# Designing a minibinder against thioredoxin

A tryptophan right beside the active-site cysteines is the landmark of this site on thioredoxin from Enterobacterales.

Target sequence: MAEMKDYSENNFHEVEWEEGISVVRFHAPWCPPCRSSSDVFEKFAEGLDASVHAGRVNTDTAPALAVRYEIWGLPTVIMFRDGQEVKRINGVKSLSVYRNAFEKI

Starting minibinder, 92 residues: MKSKKELRKMLEEYLKTPMGSEELREEFRSFARKVLERGSPHDEEIEDLLNQFIHISKLIEVFRKEGDEEILKKAEKKLKEVKKELRNLLSQ

All structures and binding outcomes here come from computational prediction, not measurement.

## Round 1: Leu59Trp

Binder Leu59, on helix 3, sits against target Pro63, Ala66, Val67 and Trp72. Tryptophan is predicted to improve binding and enters the working design. It keeps those partners and adds a backbone hydrogen bond to target Thr59, which may outweigh the contacts binder His55 loses.

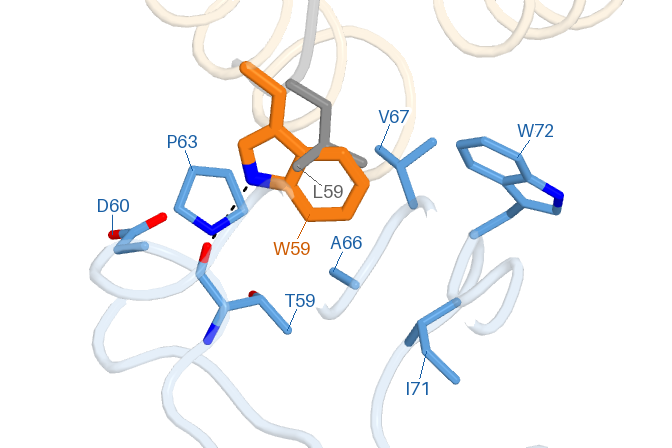
Leu59Trp near target Thr59 and Trp72, with the old side chain gray, the new orange and target residues blue. Each close-up shows one of several predicted models, with close polar atoms joined by dashes; the text follows the consensus of the predictions, so the two can differ.

## Round 2: Glu47Asp/His55Gln

On helix 3, Glu47 has no steady partner, while His55 touches target Trp30 and bonds to Trp72's backbone. The pair scores level with the working design and is dropped. Gln55 retains only the Trp30 contact, and binder Lys58 loses its salt bridge to target Asp60.

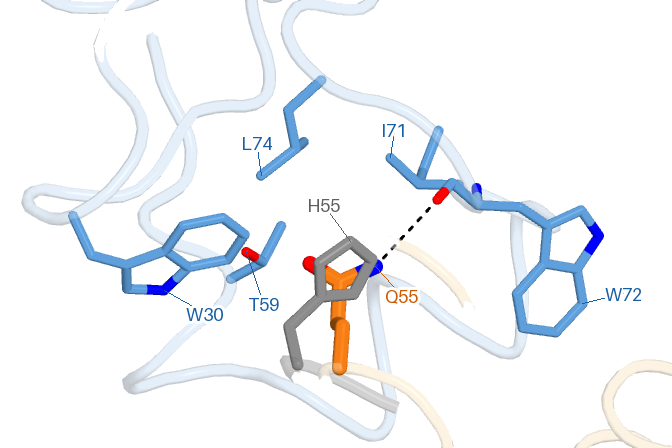
His55Gln between target Trp30 and Trp72.

## Round 3: His55Gln/Trp59Leu

The same histidine mutation now accompanies removal of the tryptophan bonded to target Thr59. The modelled interface improves greatly, and both mutations stay.

Gln55 hydrogen-bonds to target Thr59 and the target Ile71 backbone, nestling among Trp30, Trp72 and Leu74. It is now the only difference from the starting design, so it earns the credit. Bulky Trp59 probably denied it this position in round 2.

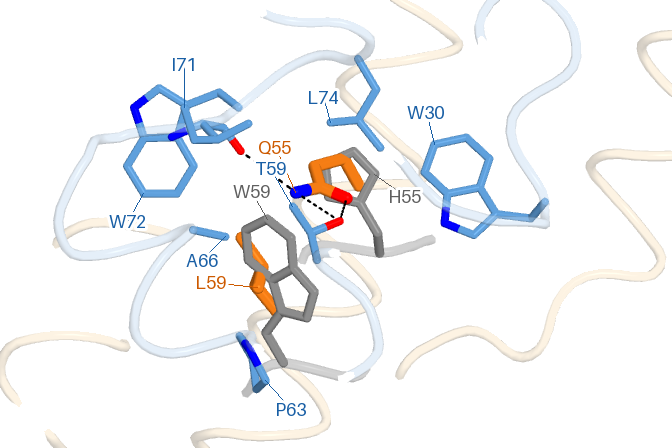
His55Gln/Trp59Leu near target Thr59, Ile71 and Trp72.

## Round 4: Gln55Asn

This shortens the side chain bridging target Thr59 and Ile71 by one carbon. The variant scores far below the working design and is discarded. Asparagine bonds to the backbone of target Ile71 and Trp72 but apparently cannot reach Thr59, and binder helix 1 loses contacts too.

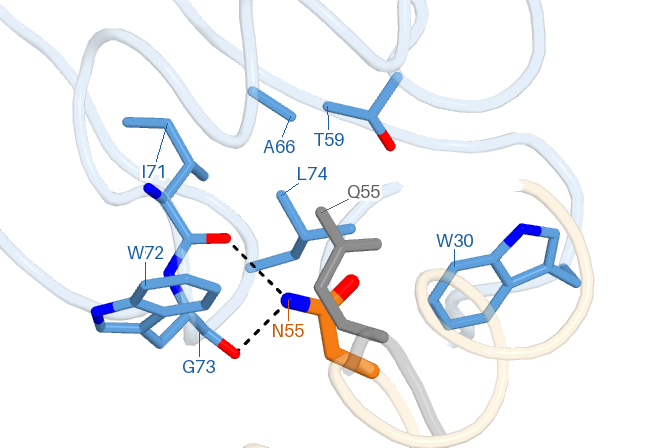
Gln55Asn near target Thr59, Ile71 and Trp72.

## Round 5: Asn51His/Phe63Leu/Ile71Leu

On helix 3, Asn51 meets target Trp30 and Leu74, and Phe63 covers target Pro63, Ala64 and Val67. Binder Ile71, on helix 4, also touches Val67. Predicted binding hardly changes, so none is kept. His51 preserves a backbone hydrogen bond to Leu74, and Leu71 may compensate for the smaller Leu63 by picking up Ala64.

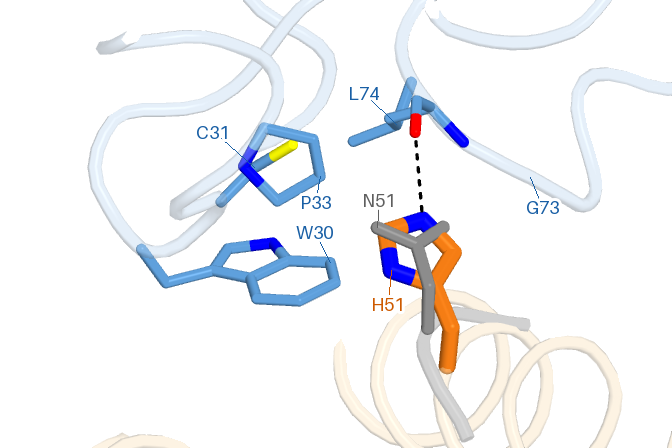
Asn51His beside target Trp30, Gly73 and Leu74.

## Round 6: Lys58Arg/Leu59His

Lys58, on helix 3, touches target Trp30 and pairs with Asp60, while binder Leu59 fills the hydrophobic patch. The mutations are predicted to impair binding severely and are rejected. No reliable pose emerges, leaving no contacts to interpret, though burying polar histidine is a plausible cost.

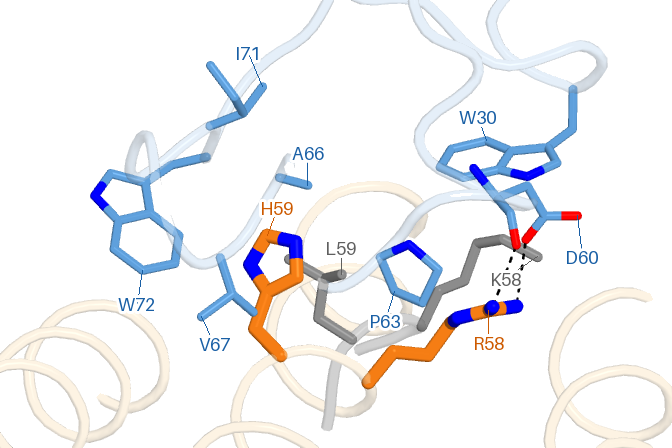
Lys58Arg/Leu59His with target Asp60, Pro63 and Trp72.

## Round 7: Thr17Ile/Ile54Val/Lys84Glu

Thr17, in a binder loop, and Ile54, on helix 3, both touch target Trp30; Lys84, on helix 4, has no steady partner. The trio is superior by the score and is carried forward. Ile17 and Val54 still meet Trp30. Isoleucine may suit that ring better than threonine, but no mutation is isolated.

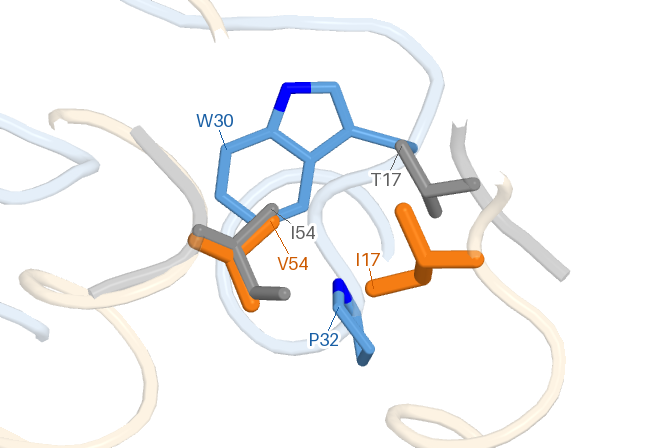
Thr17Ile/Ile54Val near target Trp30 and Pro32.

## Round 8: Ile71Gln/Ala75Glu

On binder helix 4, Ile71 rests on target Val67 and Ala75 grazes target Trp72. The modelled interaction gets weaker, so the working design stands. Both replacements merely skim Val67, and binder Leu59 loses Val67 and Trp72. Polar groups seem ill suited to this hydrophobic edge.

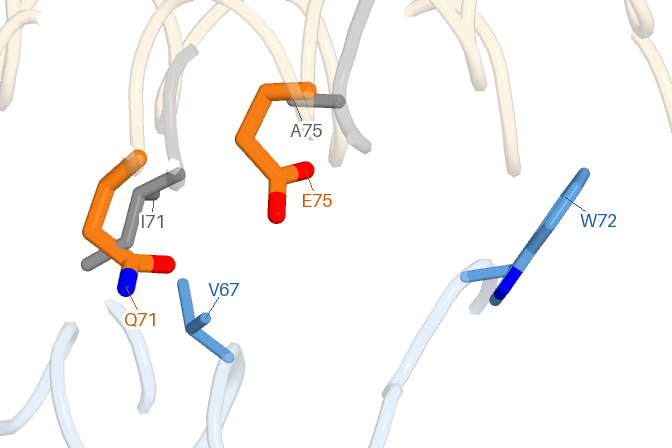
Ile71Gln/Ala75Glu facing target Val67 and Trp72.

## Round 9: Glu13Asp/Gln52Phe/Leu59Phe

Glu13, on helix 1, touches target Pro32, while Gln52 and Leu59, on helix 3, share target Trp72. The modelled interface deteriorates sharply, and all three mutations are dropped. Phe59 loses target Pro63 and Val67, and binder Gln55 loses both hydrogen bonds, suggesting that the added rings disturb the central fit.

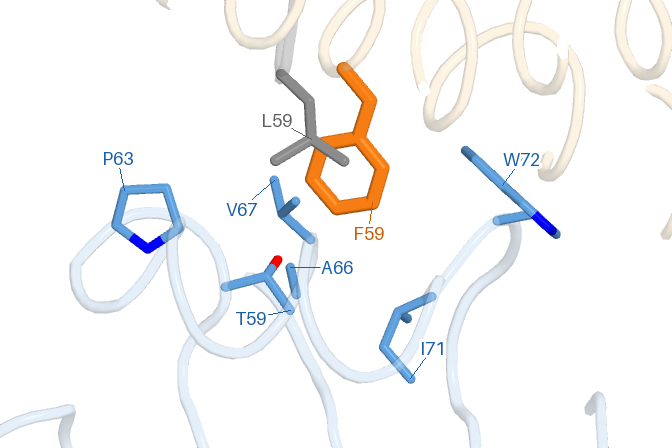
Leu59Phe among target Thr59, Ala66 and Trp72.

## Round 10: Gln52Phe/Val62Arg

Along helix 3, Gln52 lies against target Trp72 and Val62 against target Pro63. This pair is far inferior by the score and is set aside. Both contacts survive, and Arg62 even bonds to the target Asp60 backbone, so the contacts do not explain the drop.

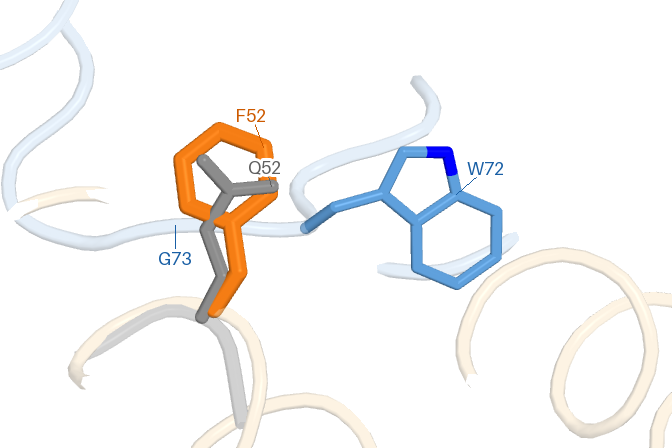
Gln52Phe beside target Trp72 and Gly73.

## Round 11: Lys58Val/Lys74Arg

Binder Lys58 leans on target Trp30; Lys74, on helix 4, touches target Trp72 and forms a salt bridge with Glu70. The variant scores below the working design and is not kept. Val58 still meets Trp30. Arg74 keeps the bridge and bonds to target Val67's backbone but leaves Trp72, possibly a poor trade.

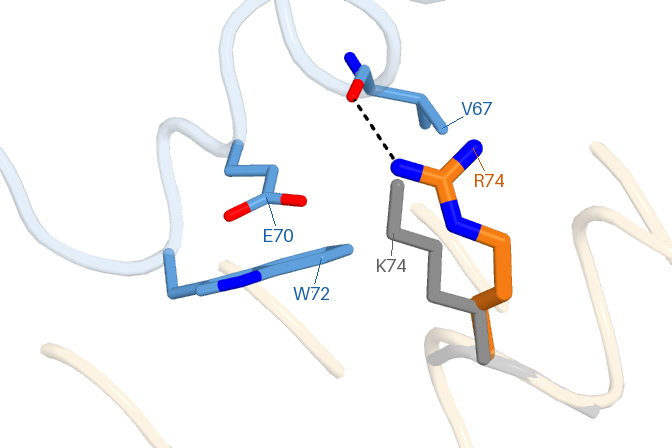
Lys74Arg near target Val67, Glu70 and Trp72.

## Round 12: Leu7His/Ala75Val/Lys78Arg

Leu7, on helix 1, makes no lasting contact. On helix 4, Ala75 brushes target Trp72 and Lys78 lies against it. The modelled interaction gets stronger, and all three mutations join the working design. Val75 grazes target Val67 and Trp72, Arg78 stays on Trp72, and binder Met10 regains target Pro32. These modest shifts leave the cause unclear.

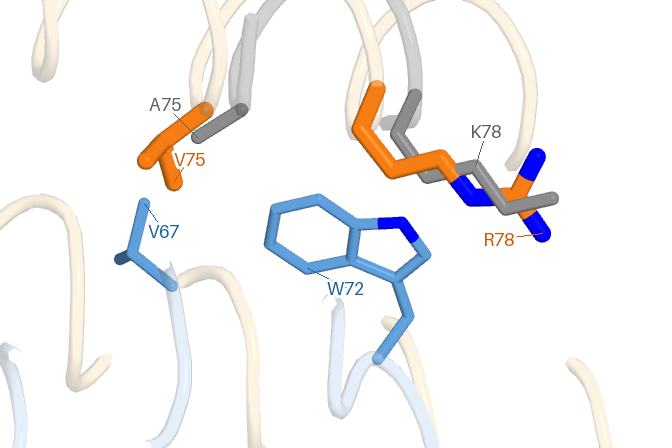
Ala75Val/Lys78Arg beside target Val67 and Trp72.

## Round 13: Lys58Asn/Arg78Tyr

Binder Lys58 and Arg78 rest on target Trp30 and Trp72, respectively. The score is essentially unchanged, and neither mutation is adopted. Tyr78 maintains the Trp72 contact while Asn58 only skims target Trp30 and Asp60, so neither positive charge appears essential.

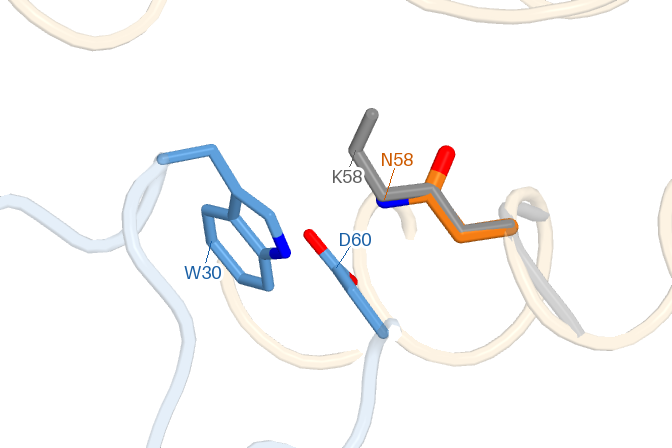
Lys58Asn near target Trp30 and Asp60.

## Round 14: Arg78Lys

The arginine on target Trp72 reverts to lysine. Predicted binding holds steady, and the working design retains Arg78. Lysine touches the same ring, which suggests that round 12 owed its gain to His7, Val75 or both.

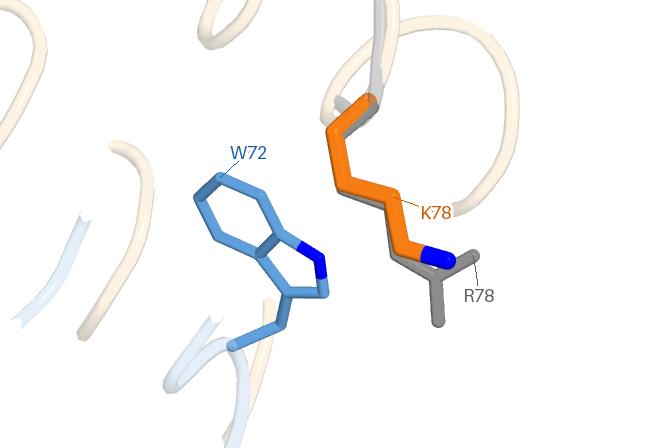
Arg78Lys against target Trp72.

## Round 15: Gln55Met/Lys58Ser/Leu59Phe

Binder Gln55 supplies the central hydrogen bonds, Lys58 touches target Trp30, and Leu59 occupies the hydrophobic patch. The combination scores far below the working design and is discarded. Met55 makes broad contact without those bonds, Ser58 leaves Trp30, and Phe59 misses target Trp72. Packing probably cannot replace the amide, although the other mutations may share the blame.

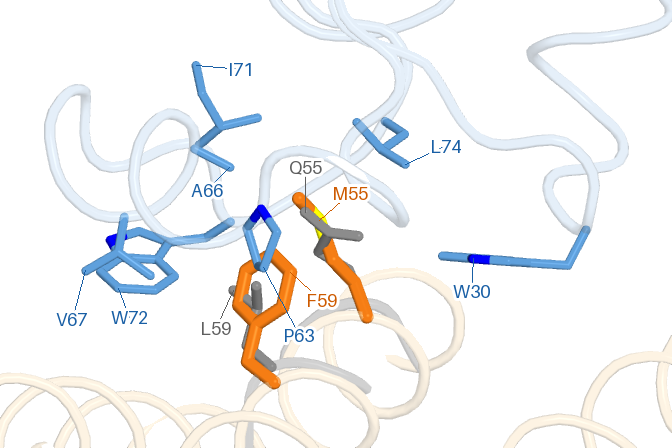
Gln55Met/Leu59Phe near target Trp30, Val67 and Trp72.

## Round 16: Ile71Tyr/Val75Tyr

Binder Ile71 contacts target Val67, and Val75 lightly touches target Val67 and Trp72. The tyrosines are predicted to impair binding and are left out. Both reach Val67, but binder Leu59 and Phe63 lose contacts, as though the rings prop helix 3 away.

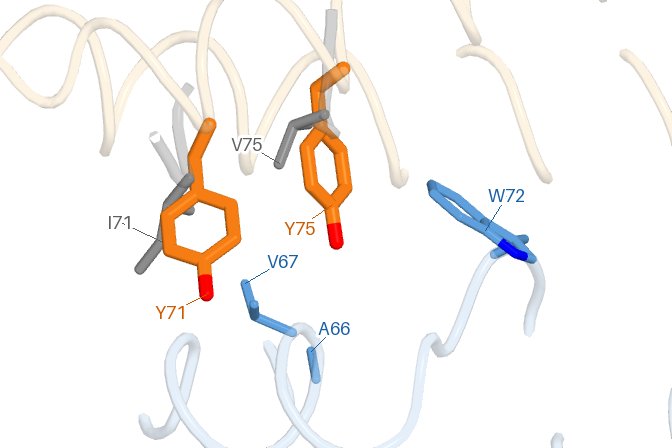
Ile71Tyr/Val75Tyr facing target Val67 and Trp72.

## Round 17: Lys58Arg/Ile71Thr

Binder Lys58 and Ile71 sit on target Trp30 and Val67, respectively. The variant scores about level, so nothing is carried forward. Both contacts persist, and Arg58 adds a salt bridge to target Asp60. This tolerance of arginine points to His59 as the likelier problem in round 6.

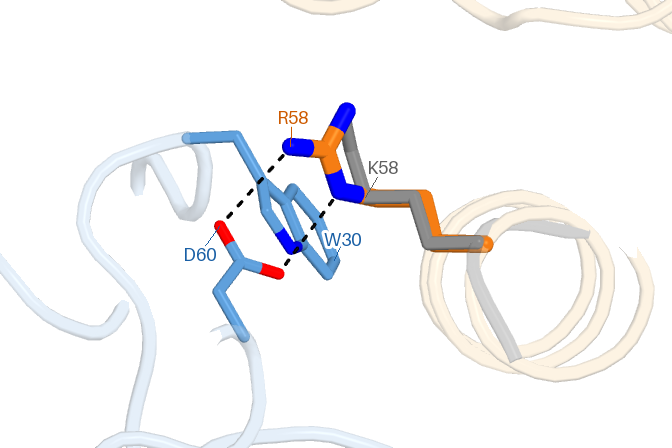
Lys58Arg beside target Trp30 and Asp60.

## Round 18: Met10Thr/Lys58Arg/Arg78Lys

Met10, on helix 1, touches target Pro32, while binder Lys58 and Arg78 meet the two target tryptophans. The modelled interface is neither better nor worse, and the working design stands. Thr10 loses Pro32 and Arg58 pairs with target Asp60; these effects may be small or may cancel.

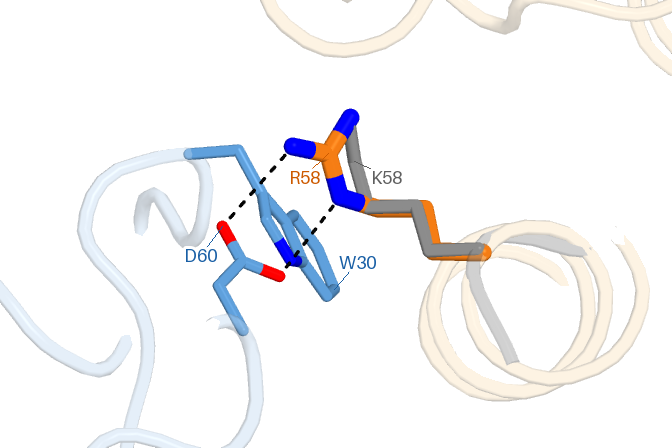
Lys58Arg with target Trp30 and Asp60.

## What this target wants

The best design comes from round 12 and scores far above the start. It carries Leu7His/Thr17Ile/Ile54Val/His55Gln/Ala75Val/Lys78Arg/Lys84Glu, and its interface is confidently predicted.

Final sequence: MKSKKEHRKMLEEYLKIPMGSEELREEFRSFARKVLERGSPHDEEIEDLLNQFVQISKLIEVFRKEGDEEILKKVEKRLKEVKEELRNLLSQ

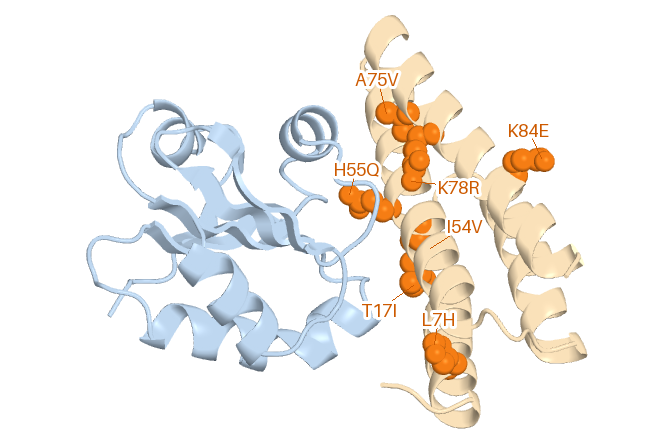
The final complex, with the target pale blue, the binder pale orange and side chains that differ from the start as orange spheres.

The predictions favor a helix 3 built around glutamine at 55, long enough to hydrogen-bond to both target Thr59 and the target Ile71 backbone. Beside it they favor leucine at 59, covering target Pro63, Ala66, Val67 and Trp72. Tryptophan helps there alongside His55 but appears to block the larger gain from glutamine.

Around that core, the favored design sets hydrophobic Ile17 and Val54 against target Trp30, and Val62, Phe63 and its own Ile71 over target Pro63 and Val67. Binder Asn51 bonds to the target Leu74 backbone, while binder Glu13 and Lys74 pair with target Arg35 and Glu70. Binder positions 58 and 78 accept several side chains.

The predictions disfavor shortening Gln55. On evidence from combined mutations only, they also argue against methionine at 55, histidine or phenylalanine at 59, phenylalanine at 52, and a glutamine–glutamate pair or two tyrosines at 71 and 75.